User: The target is a PadR N-terminal domain-containing transcription regulator from a Candidatus Bathyarchaeota archaeon: MPRPKGSLGETKLKILAIICFNERCNEHSYGYNVWLKLKEKFHCYMNDGGLRNVYHHLESLYRLGLIMKNGNVKVNGAPPRMTYVLTESGKALKDKYEKYLKLLM

The starting binder is a nanobody: EVKLVESGGGLVQPGGSLRLSCAASGSNFRIYLMGWYRQTPGKQRDLVADISINGSTLYGDSVKGRFTISRDNTKNTVYLQMNSLKPEDTAVYYCYGRRSSSEEYWGQGTQVTVSS

Folding the sequences together gives this model.
Amino acid sequence: MPRPKGSLGETKLKILAIICFNERCNEHSYGYNVWLKLKEKFHCYMNDGGLRNVYHHLESLYRLGLIMKNGNVKVNGAPPRMTYVLTESGKALKDKYEKYLKLLM
Amino acid sequence: EVKLVESGGGLVQPGGSLRLSCAASGSNFRIYLMGWYRQTPGKQRDLVADISINGSTLYGDSVKGRFTISRDNTKNTVYLQMNSLKPEDTAVYYCYGRRSSSEEYWGQGTQVTVSS
Repeated sequence: MPRPKGSLGETKLKILAIICFNERCNEHSYGYNVWLKLKEKFHCYMNDGGLRNVYHHLESLYRLGLIMKNGNVKVNGAPPRMTYVLTESGKALKDKYEKYLKLLM
Repeated sequence: EVKLVESGGGLVQPGGSLRLSCAASGSNFRIYLMGWYRQTPGKQRDLVADISINGSTLYGDSVKGRFTISRDNTKNTVYLQMNSLKPEDTAVYYCYGRRSSSEEYWGQGTQVTVSS
């Protein structure tokens, strides 16, 4: 079920910032590289199933209409990966995740 | 391969203005993000401003409203208009650019000094 306003947690905002950052660099966002950024830049502790948690967050953001699926890309040595981009609604939340975007810079 | 060349730094009185420029040369590739960081001795570089190839901007909190970033995509050149300068703006200003999330370039820096 999508959750209305005020349901976005810190991890979801960080994910929006990561997708925004990747788009500004003209690069794809997919579960694995979002997960790597969460670990490397935000030190998020995603215990057992950390990557699985990222996919759950991405699905939640998709259901909320804040991101949309943008096709698959081939990643060398791996199965094709679903990519994501911000919707206009996701872009409109920039003031909520801007502090995290600045930390990625 | 890609070289970033800054210009426009110098000495200015408080309340004054400067305009920095930075041009990318030595490459035919697009530079998707261009911008400026600054650094005072003993501190980390801080984001001043950046601008994407599509015009999306991001500003540091201490410069919002006083500084304006812009770019000319045909010249791969970024500009920083700095108004209402304060002594606290004194720093070495570094141009930076990104061709990807993992490929970034830095200029050698230009000194900006705001002092009576």

How does it sit on the target?

Reply: All structures and binding changes here are computed predictions, with no measurement to confirm them. Numbering is sequential along each chain, not by an antibody scheme.

The nanobody covers two helical stretches and their adjoining loops. In CDR1, Tyr32 lies against target Cys25 and Asn26, and Leu33 against target Arg24 and Met105. In CDR2, Asp50 forms a salt bridge with target Arg24, while Leu58 rests on the second stretch. In CDR3, Arg98 and Ser101 meet target Phe21. Framework residues contribute too: Tyr37 hydrogen-bonds to the backbone of target Met105, and Asp61 and Lys64 pair with target Lys102 and Glu98, respectively.

User: What does the mutant S52E+S56D+T57Y do?

Reply: In CDR2, Ser52 grazes target Arg24, and the backbones of Ser56 and Thr57 hydrogen-bond to target Arg24 and Lys94. Predicted binding is greatly reduced. The mutant has no reliable placement, so contacts cannot show which mutation is responsible.

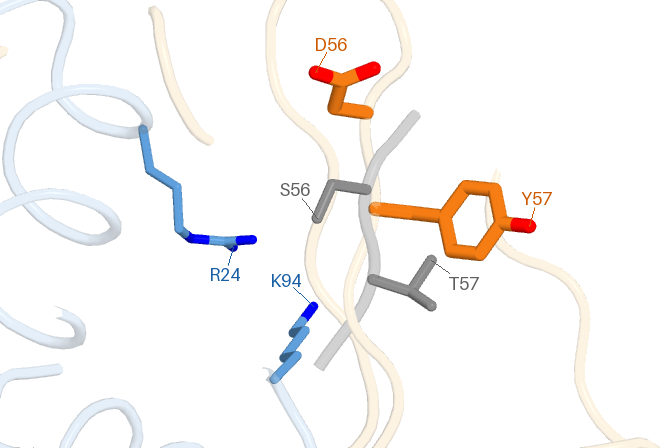
T57Y and S56D near target Arg24 and Lys94, with old side chains gray, new ones orange and target residues blue. These views use one predicted model apiece and draw its polar contacts as dashes; some don't hold up in repeat predictions, and the text doesn't count them.

User: And Y32Q+L33D+I51D?

Reply: Tyr32 hydrogen-bonds to target Asn26, Leu33 leans on target Arg24 and Met105, and CDR2's Ile51 just reaches that arginine. This is expected to hurt badly. No convincing complex emerges, perhaps because charges replacing two hydrophobic side chains disturb both interface and fold.

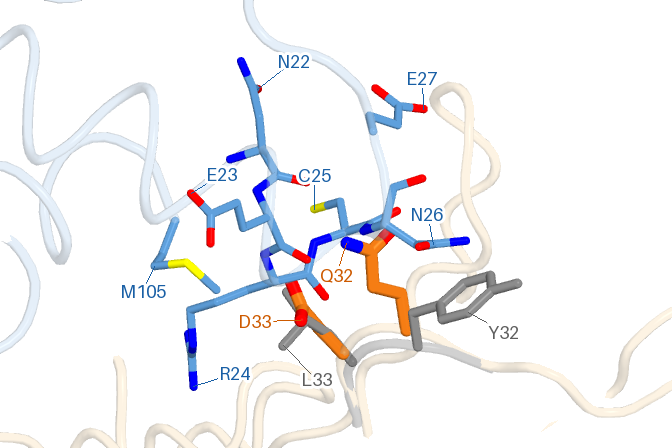
L33D and Y32Q, overlaid on the earlier pose, near target Arg24, Cys25, Asn26 and Met105.

User: What about S101K?

Reply: Ser101 nestles against target Phe21 and Cys25 and hydrogen-bonds to target Glu27 through backbone and side chain. The mutant is less likely to bind, by the model. Its position is uncertain; lysine may be too long here, despite the nearby negative charge.

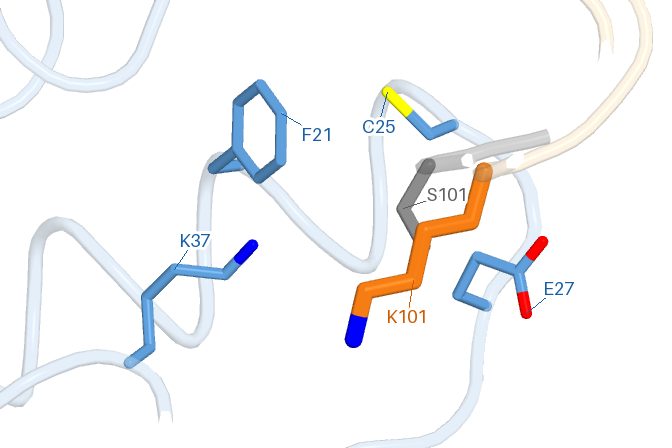
S101K beside target Phe21, Cys25, Glu27 and Lys37.

User: How does S56Q fare?

Reply: Ser56 holds target Arg24 through a backbone hydrogen bond. Predicted binding is sharply reduced, so the start remains the working design. No dependable pose is found, and since glutamine could make the same backbone bond, the cause is unclear.

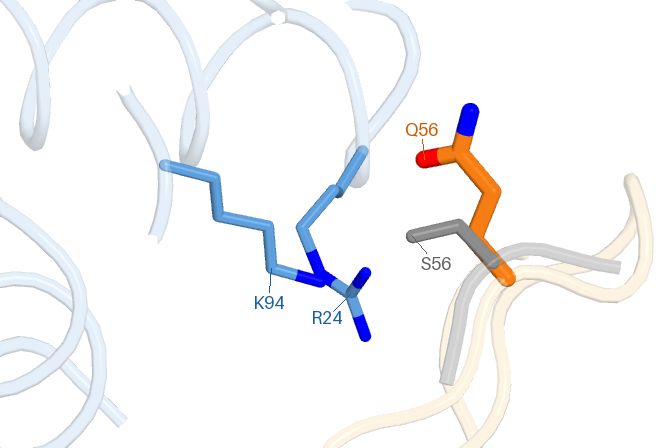
S56Q beside target Arg24 and Lys94.

User: What happens with L33P+S56D?

Reply: Leu33 touches target Arg24 and Met105, and Ser56 has that same backbone bond. The pair is expected to help, and it becomes the working design. Pro33 rests on target Cys25. Asp56 keeps the backbone bond and adds salt bridges to target Arg24 and Lys94, although binder Lys64 loses its bridge to target Glu98. An acid between two positive side chains is a plausible gain, and proline may stiffen CDR1, but neither can take sole credit.

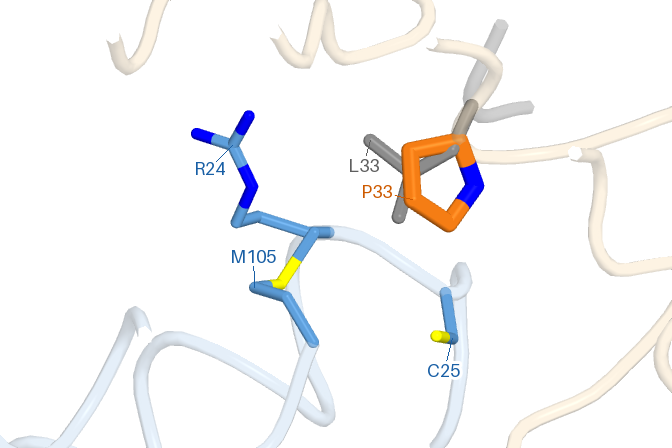
L33P beside target Arg24, Cys25 and Met105.

User: And E104S?

Reply: Glu104, in CDR3, makes no lasting contact with the target. Predicted binding is reduced. Serine makes none either, and binder Lys64 regains its salt bridge, so the contacts do not explain the result.

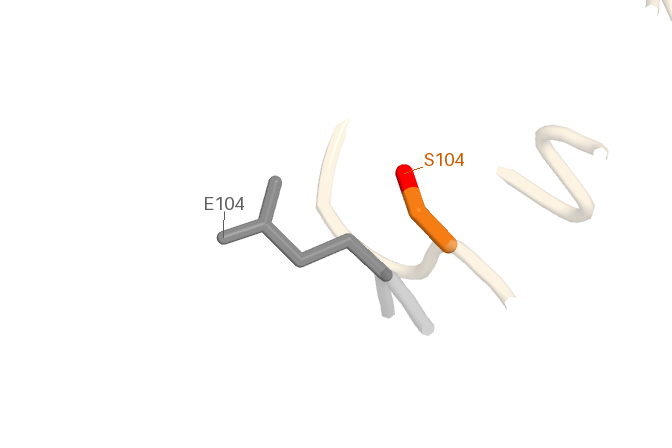
E104S, with no target residue near enough to draw.

User: What about S52T+Y59L+S100G?

Reply: Ser52 skims target Arg24, the backbone of CDR2's Tyr59 bonds to target Lys102, and CDR3's Ser100 brushes target Cys25 and Glu27. The model makes this mutant less likely to bind. Leu59 and Gly100 keep the old contacts and Lys64's bridge returns, but Thr52 presses on target Arg24 while Asp56 loses its backbone bond there. The added methyl may crowd the arginine, though its effect is not isolated.

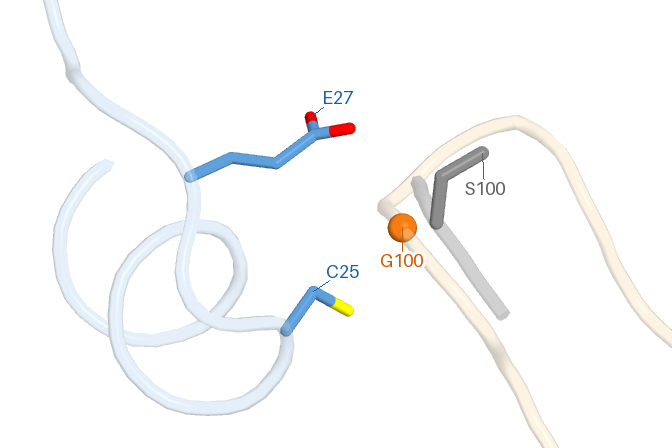
S100G beside target Cys25 and Glu27.

User: How about P33L+S100G+S101A?

Reply: Pro33 sits on target Cys25, Ser100 lightly touches target Cys25 and Glu27, and Ser101 hydrogen-bonds to that glutamate. These mutations are expected to hurt considerably. Leu33 reaches target Arg24, Cys25 and Met105, and Gly100 bonds to the cysteine's backbone. However, Ala101 scarcely meets target Glu27, and binder Tyr37 loses its bond to target Met105. The lost hydrogen bonds probably outweigh the gains.

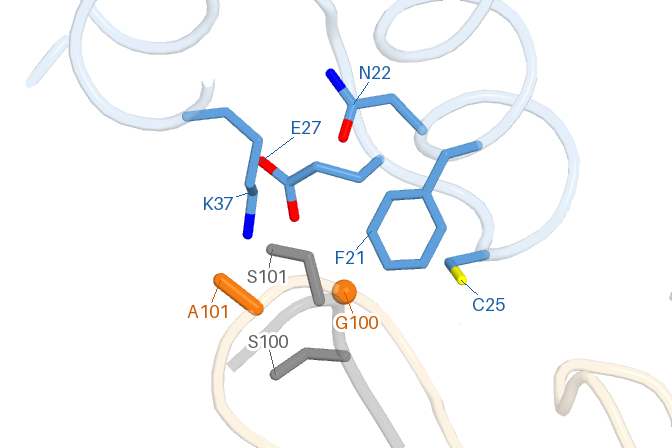
S101A and S100G near target Phe21, Cys25 and Glu27.

User: What does Y32M+L58V do?

Reply: Tyr32 covers target Cys25 and Asn26, while Leu58 fits among target Arg24, Glu98, Leu101 and Met105. Predicted binding is greatly reduced, with no trustworthy pose. Valine may be too short to fill that patch, and methionine lacks tyrosine's flat ring; either could matter.

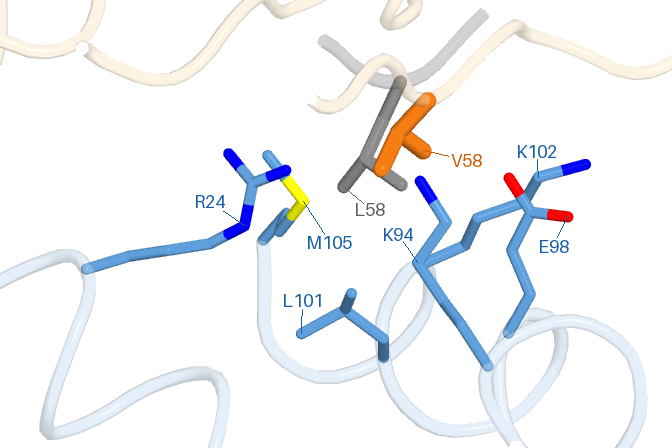
L58V among target Arg24, Glu98, Leu101 and Met105.

User: And R98K?

Reply: Binder Arg98 lies against target Phe21. Predicted binding is improved, and the mutation joins the working design. Lys98 only grazes target Cys25 and Met105, while binder Lys64 again pairs with target Glu98. Lysine keeps the charge with a smaller tip, which may let the surfaces settle together more easily.

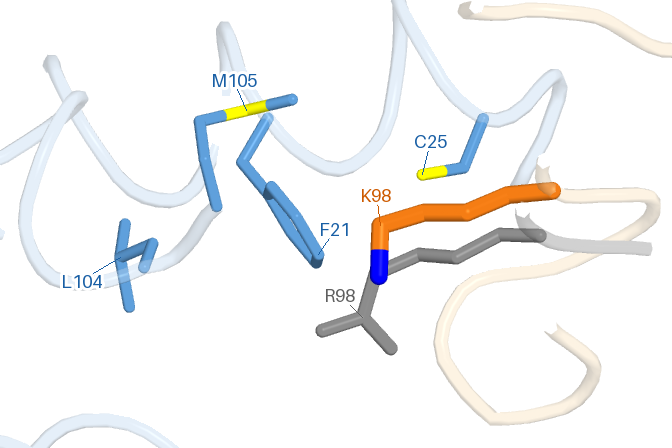
R98K near target Phe21, Cys25 and Met105.

User: What about N54G+R99V+E104S?

Reply: Asn54 in CDR2 and Glu104 have no persistent target contact, and Arg99 in CDR3 just brushes target Cys25. This mutant is more likely to bind, by the model, and becomes the working design. None of the new residues holds the target, but Pro33 now rests on target Arg24 and Lys98 on target Met105, suggesting an indirect effect on loop shape. E104S is unfavorable alone in the earlier background, so its effect is either outweighed or dependent on context.

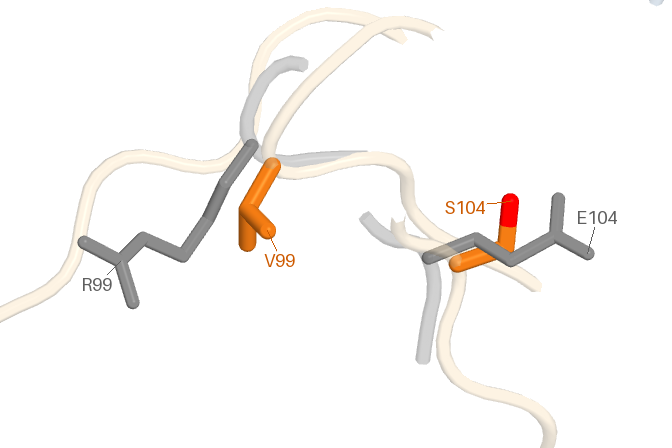
R99V and E104S, with no target residue within drawing range.

User: How does S101G fare?

Reply: Ser101 still touches target Phe21 and Cys25 and bonds to target Glu27. The mutation is expected to hurt. Glycine only skims target Cys25 and Glu27; binder Pro33 and Tyr37 also lose interactions with target Met105, and framework Leu47 with target Lys102. With lysine also unfavorable, serine's small size and hydroxyl together seem to suit this spot.

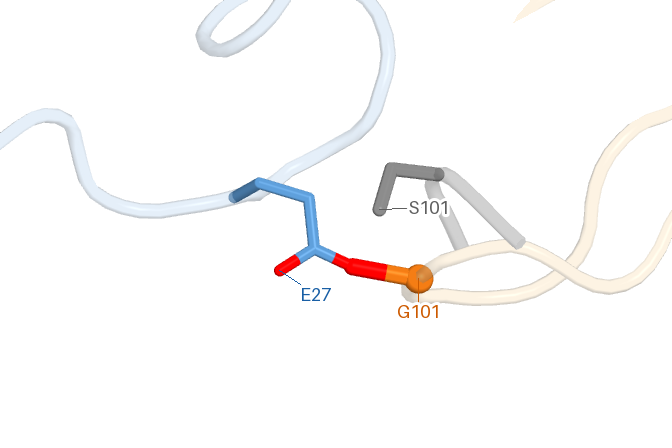
S101G near target Glu27, with the old binder overlaid on the new pose.

User: And S52Q+Y59K?

Reply: Ser52 now sits against target Arg24, and Tyr59's backbone bonds to target Lys102. Predicted binding is much reduced. Lys59 keeps that bond and Gln52 adds one to the backbone of target Arg24, but the arginine loses its contact with Pro33 and its backbone bond with Asp56. As with threonine, a larger residue at 52 may disturb this cluster, though both mutants also replace Tyr59.

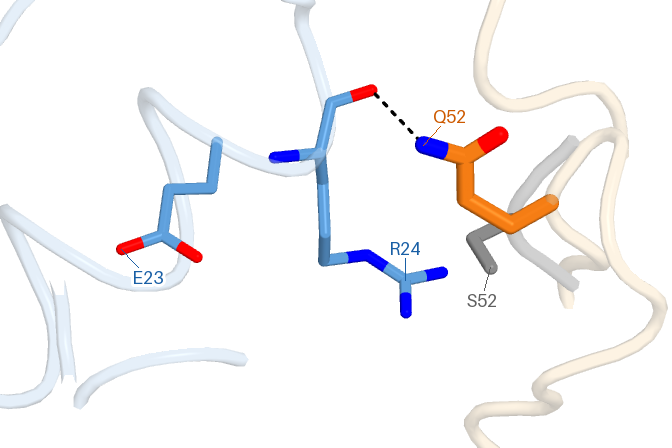
S52Q beside target Glu23 and Arg24.

User: What happens with Y32R+Y59F?

Reply: Tyr32 lies over target Cys25 and Asn26, hydrogen-bonding to the latter, and Tyr59 has its backbone bond to target Lys102. By the model, this mutant is far less likely to bind. Phe59 preserves its bond, while Arg32 keeps the packing but not the hydrogen bond. That loss may contribute, as may extra positive charge near target Arg24.

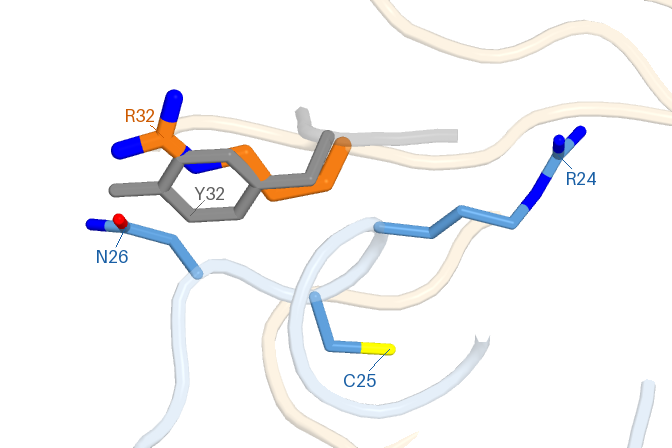
Y32R beside target Arg24, Cys25 and Asn26.

User: What about Y32F?

Reply: This removes only the hydroxyl from Tyr32, the hydrogen-bond partner of target Asn26. It is expected to hurt severely. Phe32 has no stable target contact, and neighboring Pro33 comes away from target Arg24, Cys25 and Met105. The hydroxyl appears to hold this part of CDR1 in place.

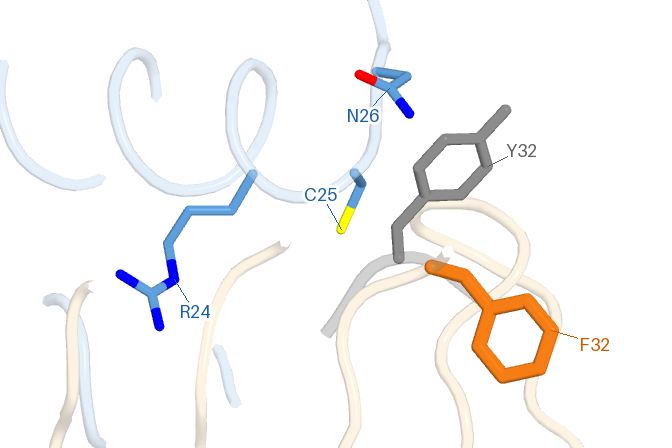
Y32F beside target Arg24, Cys25 and Asn26.

User: And P33L+K98R?

Reply: Pro33 touches target Arg24, Cys25 and Met105, and Lys98 also meets that methionine. With both starting residues restored, predicted binding is strongly reduced. Leu33 misses target Cys25, Arg98 makes only glancing contacts, and Tyr37 loses its bond to target Met105. The bulkier pair probably fits less closely.

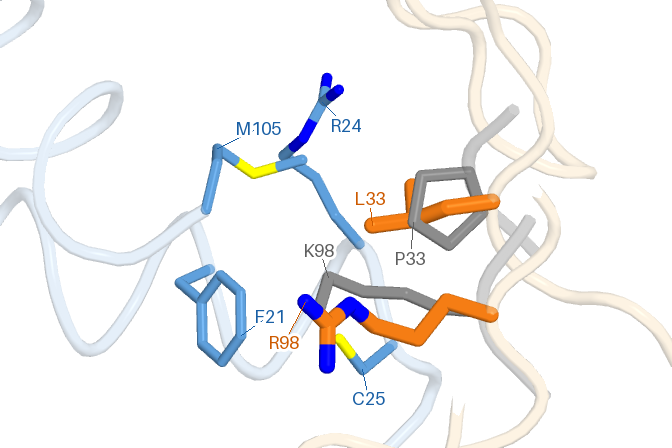
P33L and K98R near target Phe21, Arg24, Cys25 and Met105.

User: What does D56W+T57G+L58Y do?

Reply: Asp56 bridges target Arg24 and Lys94, Thr57's backbone bonds to that lysine, and Leu58 fills the patch around target Leu101. This is expected to hurt greatly, and the working design stays. No reliable arrangement is found. Losing the acid, loosening the backbone and adding large rings could all contribute.

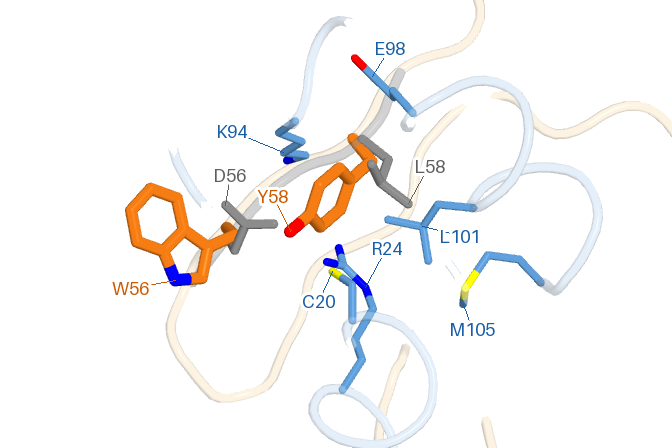
L58Y and D56W, overlaid on the earlier pose, near target Arg24, Lys94, Glu98 and Leu101.

User: Which design comes out best?

Reply: The one carrying L33P+N54G+S56D+R98K+R99V+E104S. Its predicted binding is greatly improved over the start, and its interface is modelled with confidence.

Its sequence is: EVKLVESGGGLVQPGGSLRLSCAASGSNFRIYPMGWYRQTPGKQRDLVADISIGGDTLYGDSVKGRFTISRDNTKNTVYLQMNSLKPEDTAVYYCYGKVSSSESYWGQGTQVTVSS

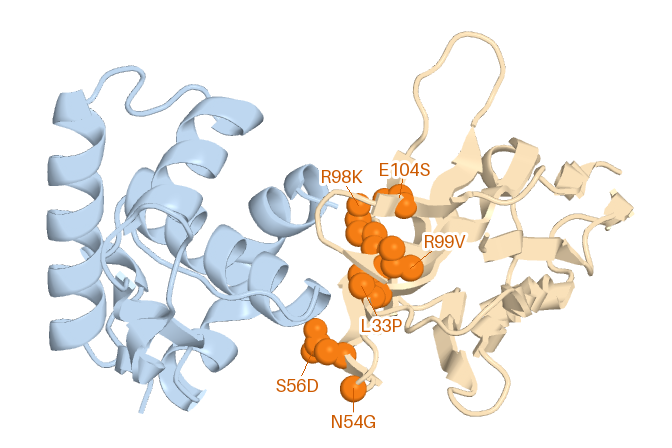
The whole final complex, with the target pale blue, the binder pale orange and side chains that differ from the start as orange spheres.

User: So what does this target want from a binder?

Reply: The predictions favor acids facing its positive residues: Asp50 and Asp56 at target Arg24, Asp56 also at target Lys94, and Asp61 at target Lys102. They favor compact packing around target Met105 from Pro33, Leu58 and Lys98. They also favor hydroxyls, on Tyr32 for target Asn26 and on Ser101 for target Glu27. Tyr37 and the backbones of Thr57 and Tyr59 supply further hydrogen bonds. The case for Tyr37, Asp50 and Asp61 rests on modelled contacts alone, since no mutant changes them.

The predictions argue against replacing Tyr32, even with phenylalanine, lengthening or removing the Ser101 side chain, or placing glutamine at binder position 56. Enlarging Ser52 or resizing Leu58 also looks unfavorable, though that evidence comes only from combined mutations.